# Side chains at the interface of a minibinder and MqsA

The target is the Escherichia coli antitoxin MqsA: MKCPVCHQGEMVSGIKDIPYTFRGRKTVLKGIHGLYCVHCEESIMNKEESDAFMAQVKAFRASVNAETVAPEFIVKVRKKLSLTQKEASEIFGGGVNAFSRYEKGNAQPHPSTIKLLRVLDKHPELLNEIR

The starting binder has 68 residues: NPHDARLEIIRKMRAGEDEVYIEVYDDDGDILIFEATKIRDPDNLFALVTIYLEDGNPIIFLLLVGEQ

Co-folded model of the target and the binder:
Amino acid sequence: MKCPVCHQGEMVSGIKDIPYTFRGRKTVLKGIHGLYCVHCEESIMNKEESDAFMAQVKAFRASVNAETVAPEFIVKVRKKLSLTQKEASEIFGGGVNAFSRYEKGNAQPHPSTIKLLRVLDKHPELLNEIR
Amino acid sequence: NPHDARLEIIRKMRAGEDEVYIEVYDDDGDILIFEATKIRDPDNLFALVTIYLEDGNPIIFLLLVGEQ
């Protein structure tokens, strides 16, 4: 089958690895089945192939979202705990200006800090166990 | 539902539309924007589908709409 976009290459059944970026995090989506043009790299996917591709995209997006938090969430939890940015940096680590950077969107906390903040959002009384 | 968006693109293009625009929210609440343009070739009808993902690079592929 001739490529319907460039009209120069044949569409060949194959598997490609596709780079993908979401919220500044990069991956390569492995094993993406489809018809690929040998000349212009255009792809044709059937329903099953595109479902599998979108499932990989969804899984990566979910993993990135689990590793990151919005600055607004960090502000909410800190204020719920009645902490200044300095006090939060001392308790949770990351350096003296850490929470200033987190809350401006200039850095993400370490994954363990994110998990701890999620726990303390639900159970703020547990702060007494770590200060 | 992103799966339903592709089926909607096929239905609309078979019904004669040359361009399709669909906004959907995924399970995480992120918006996805589907833009599709009909590509006609002698033997087949395709949709060139672009999916714009919030804070991600777009996804582009051809979807077989039908044979001519």
């Amino acid at each position: 089958m001739k490529c319907p976009v460039c009209h120069q290459g044949e569409m060949v059944s194959g598997i490609k690895d596709i780079p993908y970026t979401f919220r500044g995090r990069k991956t390569v989506l492995k094993g993406i089945h489809g018809l690929y043009c040998v000349h212009c790299e255009e792809s044709i996917m059937n329903k099953e192939e595109s479902d599998a591709f979108m499932a990989q995209v969804k899984a990566f997006r979910a993993s990135v979202n689990a590793e990151t938090v919005a600055p607004e969430f960090i502000v909410k939890v800190r204020k719920k705990l009645s902490l200044t940015q300095k006090e939060a940096s001392e308790i949770f680590g990351g350096g003296v200006n850490a929470f200033s950077r987190y809350e401006k969107g200039n850095a993400q906390p370490h994954p363990s800090t994110i998990k701890l903040l999620r726990v303390l959002d639900k159970h703020p009384e547990l702060l007494n166990e770590i200060r | 539902n992103p799966h339903d968006a592709r089926l909607e693109i096929i239905r609309k293009m078979r019904a004669g539309e040359d361009e399709v625009y669909i906004e959907v929210y995924d399970d995480d609440g992120d918006i996805l924007i589907f833009e599709a343009t009909k590509i006609r070739d002698p033997d087949n009808l395709f949709a060139l589908v672009t999916i714009y993902l919030e804070d991600g690079n777009p996804i582009i592929f051809l979807l077989l709409v039908g044979e001519q």

The site on MqsA combines a helical face from K47 to N65, strand segments at Y20 to F22 and S43 to M45, and an N-terminal patch of M1, P4 and V5. The binder meets it with one helix and a four-stranded sheet. Structures and outcomes here are all computed, with each change judged from a predicted interface and nothing measured. Each variant is compared with the parent sequence, the best design up to that point.

## The sheet and helix against the target

The first swap is I59->F, on binder strand 4, where isoleucine rests against target F53 and V57. Computed binding probably goes down, and isoleucine stays. The variant has no reliable pose, so crowding by the larger ring is only a guess.

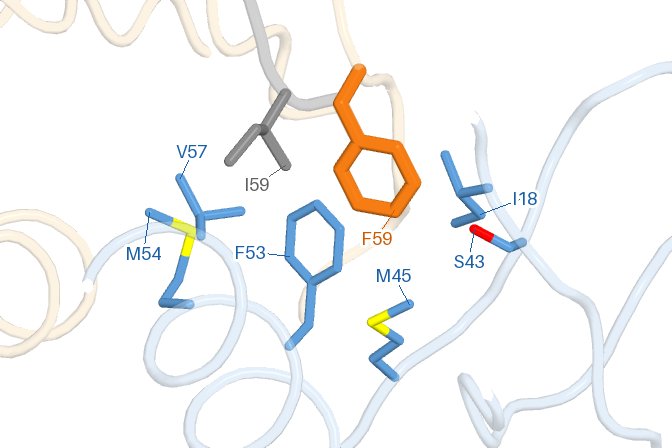
I59->F near target F53, M54 and V57, with the old side chain gray, the new one orange and target residues blue. Throughout, dashed lines are the polar contacts of just the one model drawn; the text follows the consensus of the predictions, so the two can differ.

R6->L and I51->V come together. The binder's helical R6 hydrogen-bonds to target S50 and forms a salt bridge with target D51, while its I51, on strand 3, touches target M54. Computed binding is about unchanged, and neither swap is kept. The model cannot place this variant well enough to show what replaces those contacts.

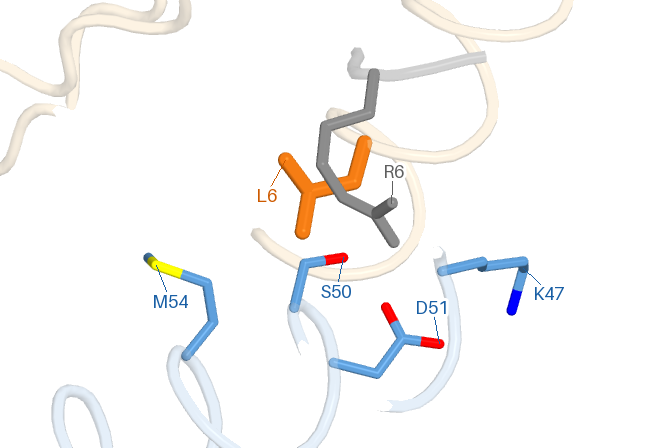
R6->L beside target K47, S50, D51 and M54.

Next are D30->E and L53->E. Binder D30, on strand 2, pairs with target R23 and R61, and the loop residue L53 lies against target Y20 and R61. The pair is computed to be roughly neutral and is set aside. Acids might suit these arginines, but the pose is too uncertain to tell.

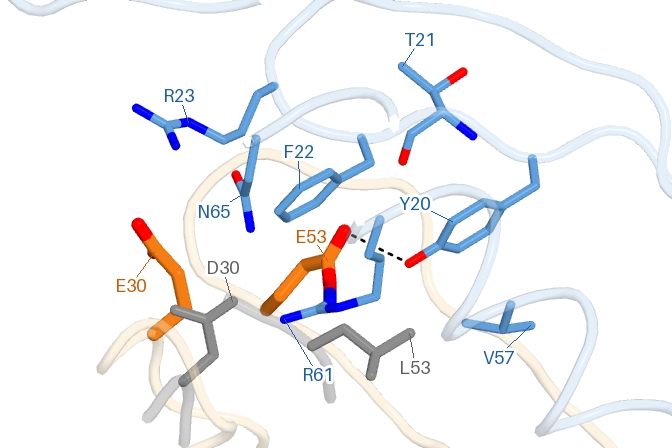
L53->E and D30->E among target Y20, F22, R23 and R61.

F46->Y adds a hydroxyl to a strand 3 ring that nestles among target M1, P4 and I44. Computed binding goes down, so phenylalanine remains. No dependable pose emerges, though a polar group may be costly to bury in so greasy a patch.

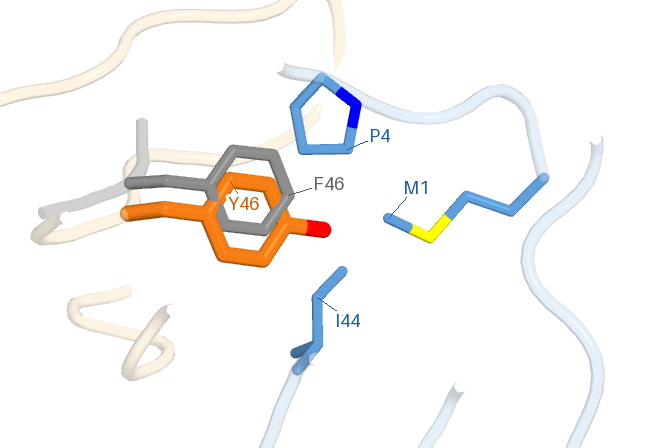
F46->Y at target M1, P4 and I44.

In the binder helix, H3->Y replaces a histidine that touches target K47 and hydrogen-bonds to target D51. The swap is computed to be favorable and enters the parent sequence. Tyrosine lies farther along the target helix, against M54 and K58, where its larger ring plausibly covers more nonpolar surface.

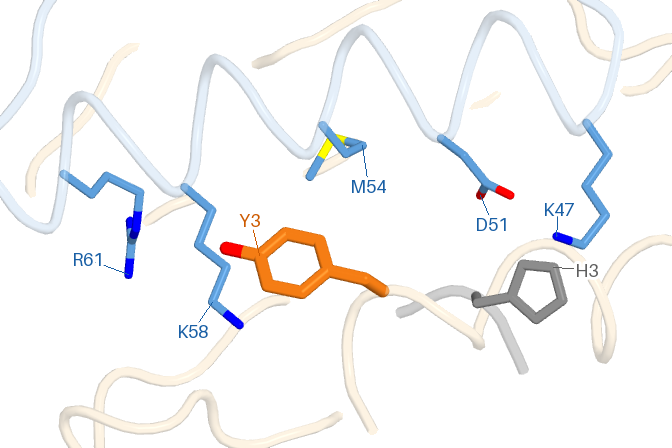
H3->Y along target K47, D51, M54 and K58.

## Strand 3 and its neighbors

L53->D puts a short acid where the binder's leucine now touches target Y20. Computed binding goes down, and the parent sequence stands. Losing the nonpolar contact may be the cost, but there is no trustworthy pose to check.

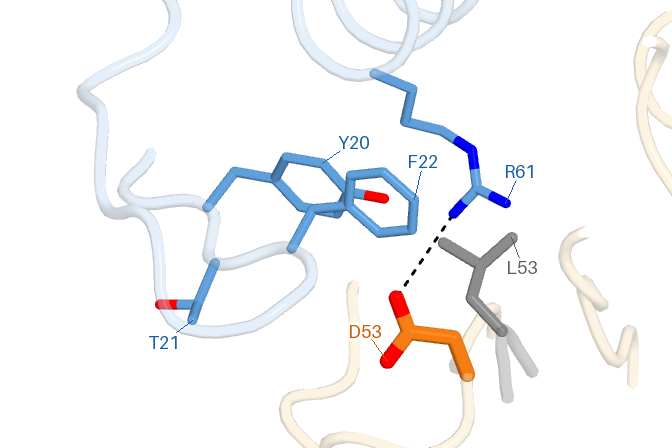
L53->D near target Y20, T21, F22 and R61.

Another variant combines L53->D with L48->R, on strand 3. Binder L53 rests on target Y20, while binder L48 only grazes target E42. Computed binding goes up sharply, and both swaps are carried forward.

The new arginine forms a salt bridge with target E42, whereas the aspartate merely brushes target T21, F22 and R61. Contacts shift elsewhere too: target R61 loses its salt bridge to binder D30 and gains a hydrogen bond to the backbone of binder I31. Since L53->D alone is computed to be unfavorable, the arginine and its charge pair are the likely source of the gain.

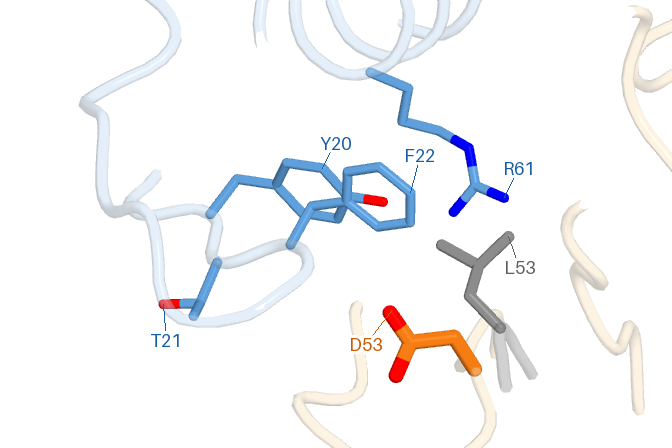
L53->D, made here alongside L48->R, with target Y20, T21, F22 and R61.

R6->L is now paired with N44->Y. Binder R6 contacts target S50, D51 and M54, and binder N44 scarcely reaches target M1. The combination is computed to be slightly favorable and becomes the parent sequence. Leucine settles against target K47 and S50, tyrosine covers target M1, and binder L64 gains a backbone hydrogen bond with target M45. Added packing may outweigh the lost salt bridge to target D51, though the credit cannot be divided.

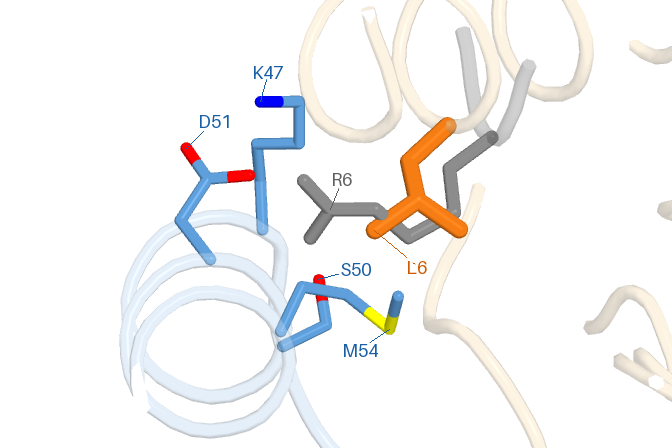
R6->L against target K47, S50, D51 and M54.

## The strand pairing and the charged flanks

D27->Q and L62->V alter a binder loop residue with no steady contact and a strand 4 leucine lying against target P4, V5 and I44. Computed binding holds about level, and neither is retained. Valine preserves the backbone hydrogen bonds to target S43 and M45 but packs only against I44. That strand pairing may matter more than side-chain reach, or a new salt bridge between binder D53 and target R61 may compensate.

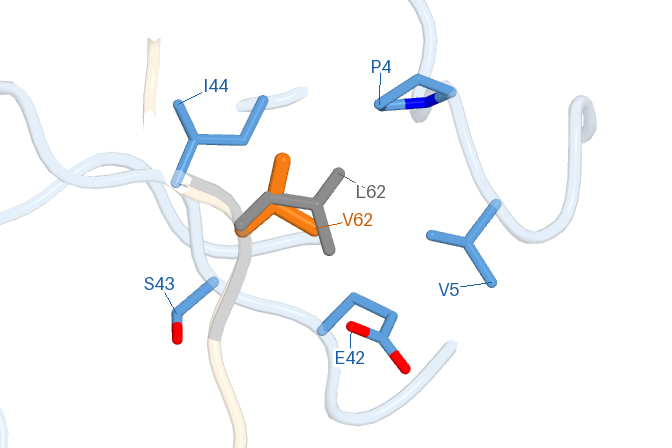
L62->V beside target P4, V5, S43 and I44.

Two binder loops change with D28->T and N57->F. The aspartate hydrogen-bonds to target N65, and the asparagine to the backbone of target T21. This variant is computed to be unfavorable and is dropped. Threonine maintains the bond to N65, while phenylalanine finds no steady partner. That points toward the loss at T21, although other variants lose the same bond with little computed effect.

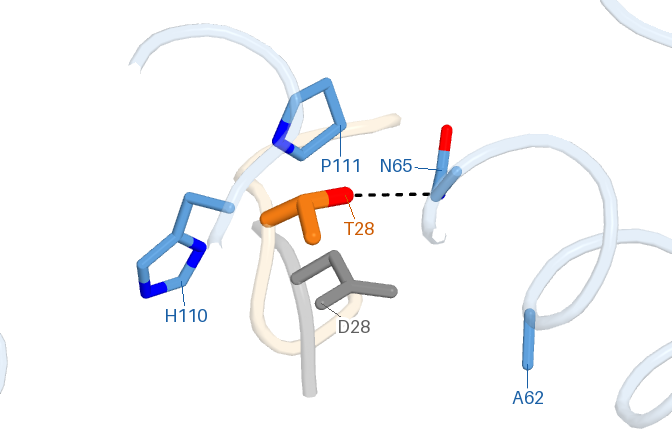
D28->T near target A62, N65, H110 and P111.

R48->F exchanges the binder arginine paired with target E42 for an aromatic ring. Computed binding goes down steeply, so arginine stays. The binder no longer has a well-defined placement. With both leucine and phenylalanine faring much worse here, positive charge appears to matter more than bulk.

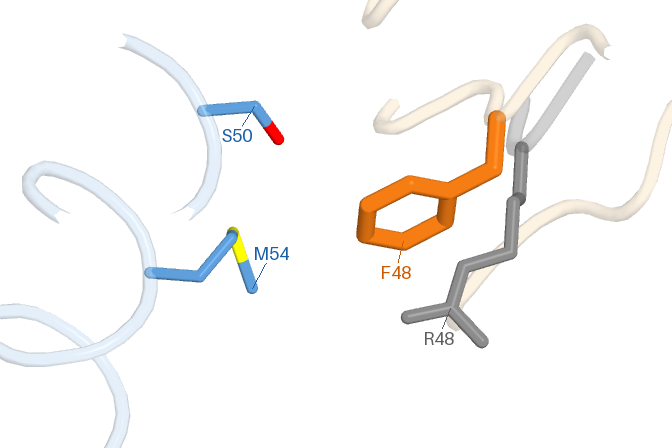
R48->F with the old binder laid onto the new pose, showing target S50 and M54.

D30->N arrives with F61->Y. Binder D30 pairs with target R23 and contacts F22 and N65, while binder F61 sits against target M45, S50 and F53. Together they are computed to be strongly unfavorable, and both are discarded. No reliable pose is available. Removing a charge, burying a hydroxyl, or both could be responsible.

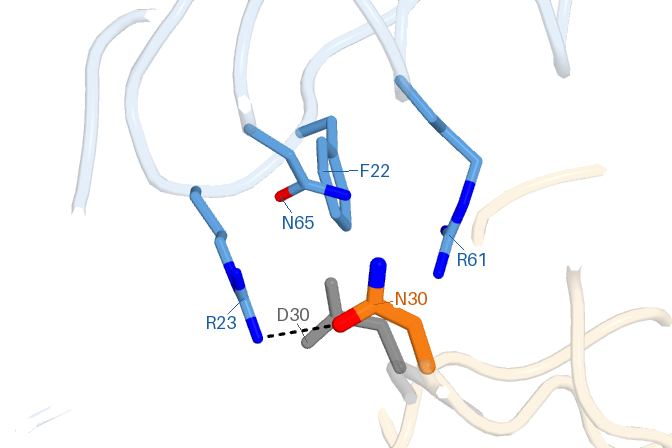
D30->N among target F22, R23, R61 and N65.

## Strand 4, the rim and the helix tip

I59->Y replaces the binder isoleucine that now touches target Y20 and F53. Computed binding barely moves, and isoleucine is retained. Tyrosine contacts target I18 and F53, while binder F61 loses its contact with F53. A ring can evidently fit in this background, perhaps by trading one contact for another.

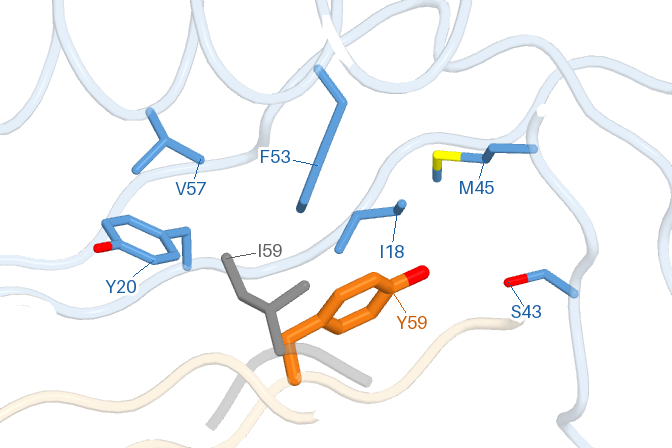
I59->Y near target I18, Y20, F53 and V57.

D26->Y and D41->M remove two binder acids, the first paired with target R61, the second skimming target M1 and P4. The result is computed to be about neutral, leaving the parent sequence as it is. Tyrosine makes no steady contact, methionine meets target P4, and binder D30 switches its salt bridge from target R23 to R61. These gains and losses may cancel.

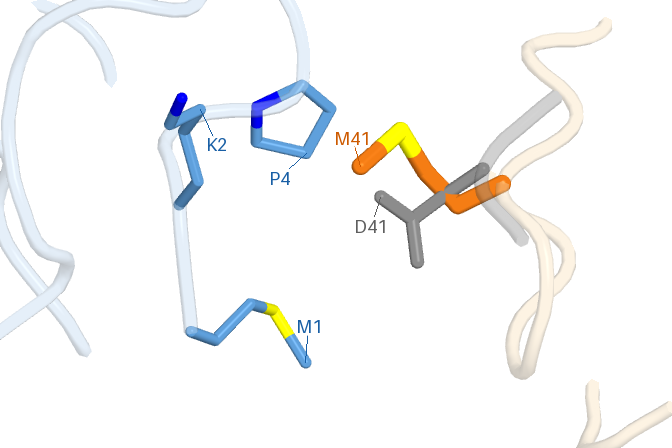
D41->M beside target M1, K2 and P4.

P42->E and N57->D add acids to the binder's loops. The proline has no steady contact, and the asparagine bonds to the backbone of target T21. Computed binding goes down slightly, and neither swap is kept. Neither acid engages the target steadily. Aspartate lacks asparagine's hydrogen-bond donor, and losing proline may loosen a loop, so either could contribute.

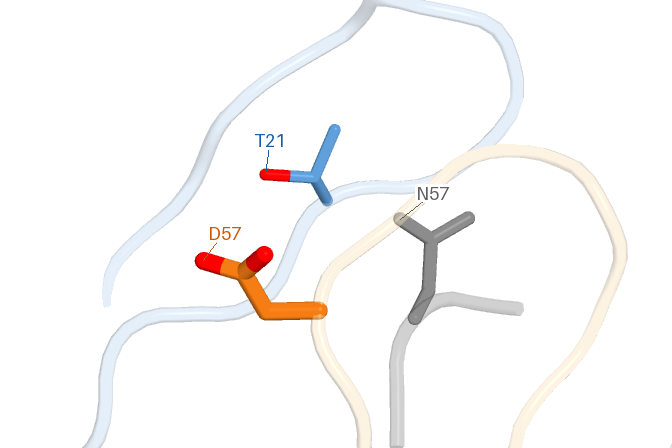
N57->D next to target T21.

Y3->T and F61->M replace two binder rings, the first lying on target D51, M54 and A55, the second on target M45, S50 and F53. Computed binding is essentially unchanged, and the parent sequence stands. Threonine touches only D51, but methionine keeps the phenylalanine's partners, and binder L6 picks up target M54. A flexible nonpolar side chain seems an adequate substitute at binder position 61.

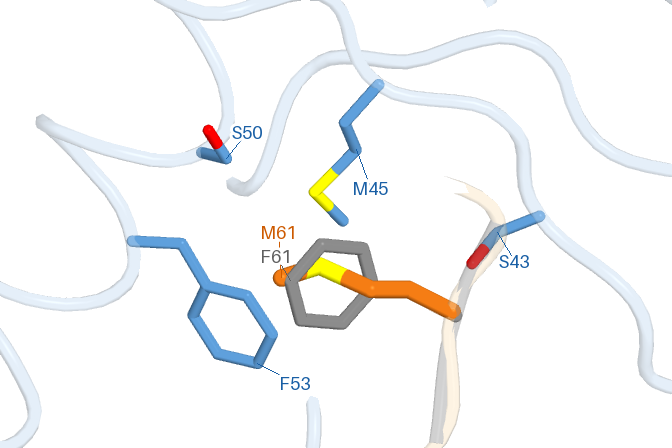
F61->M among target S43, M45, S50 and F53.

Y3->F is combined with I60->K. The binder's tyrosine lies on target D51, M54 and A55, and its isoleucine hardly reaches target S43. Computed binding goes up slightly, and both swaps join the parent sequence. The new residues touch just what the old ones did, so the contacts do not explain the gain.

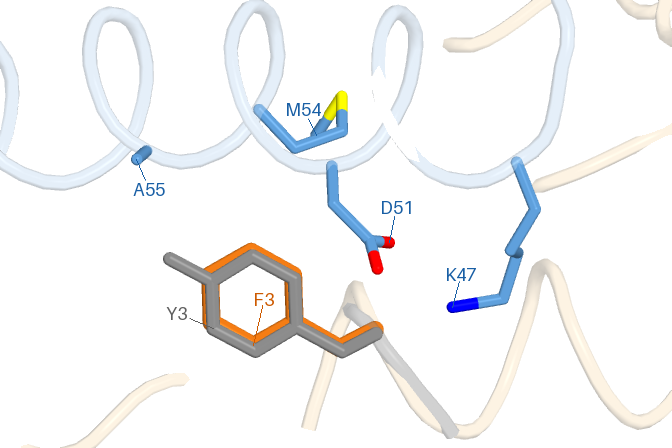
Y3->F along target K47, D51, M54 and A55.

D26->Y and K60->Y replace the binder acid paired with target R61 and the lysine grazing target S43. The pair is computed to be unfavorable and is not adopted. Binder Y26 has no steady partner, Y60 only skims target E41, E42 and S43, and binder I31 and L32 lose contact with target R61. A looser hold around that arginine may be the cause, but D26->Y also appears in a neutral pair, so it cannot be blamed alone.

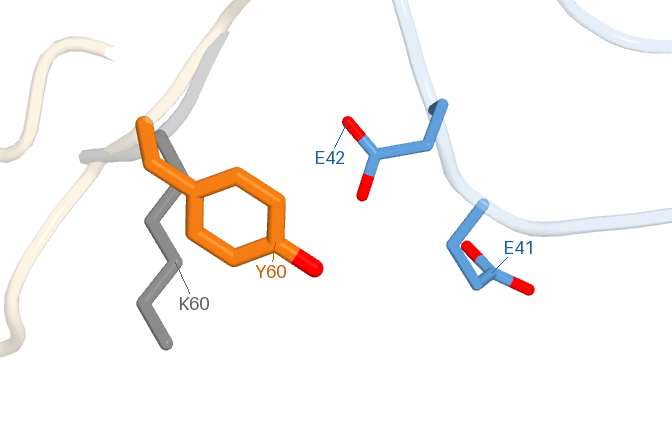
K60->Y near target E41 and E42.

## The whole interface

The best design carries H3->F, R6->L, N44->Y, L48->R, L53->D and I60->K. Its computed binding is far above that of the start, and its interface is predicted with confidence.

Its sequence is: NPFDALLEIIRKMRAGEDEVYIEVYDDDGDILIFEATKIRDPDYLFARVTIYDEDGNPIKFLLLVGEQ

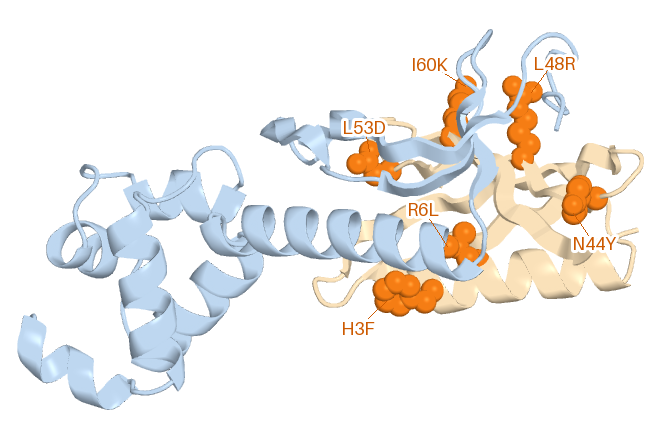
The final complex, with the target pale blue, the binder pale orange and side chains that differ from the start as orange spheres.

The predictions most clearly favor arginine at binder position 48, opposite target E42. They also favor a nonpolar center, with binder F46 on the target's N-terminal patch and binder I51, I59 and F61 against the target helix. Beside these, the backbones of binder L62 and L64 pair with the target strand at S43 to M45. An aromatic ring at binder position 3 suits the surface around target M54, while binder L6 and Y44 together add a little.

At the rim, the favored design keeps binder D26, D28 and D30 facing target R61, N65 and R23, and binder N57 against target T21. The predictions argue against a hydrophobic residue at binder position 48, a hydroxyl on its F46, and L53->D without R48. They also disfavor D30->N with F61->Y, D26->Y with K60->Y, and both pairs that replace binder N57, though those warnings apply to the combinations.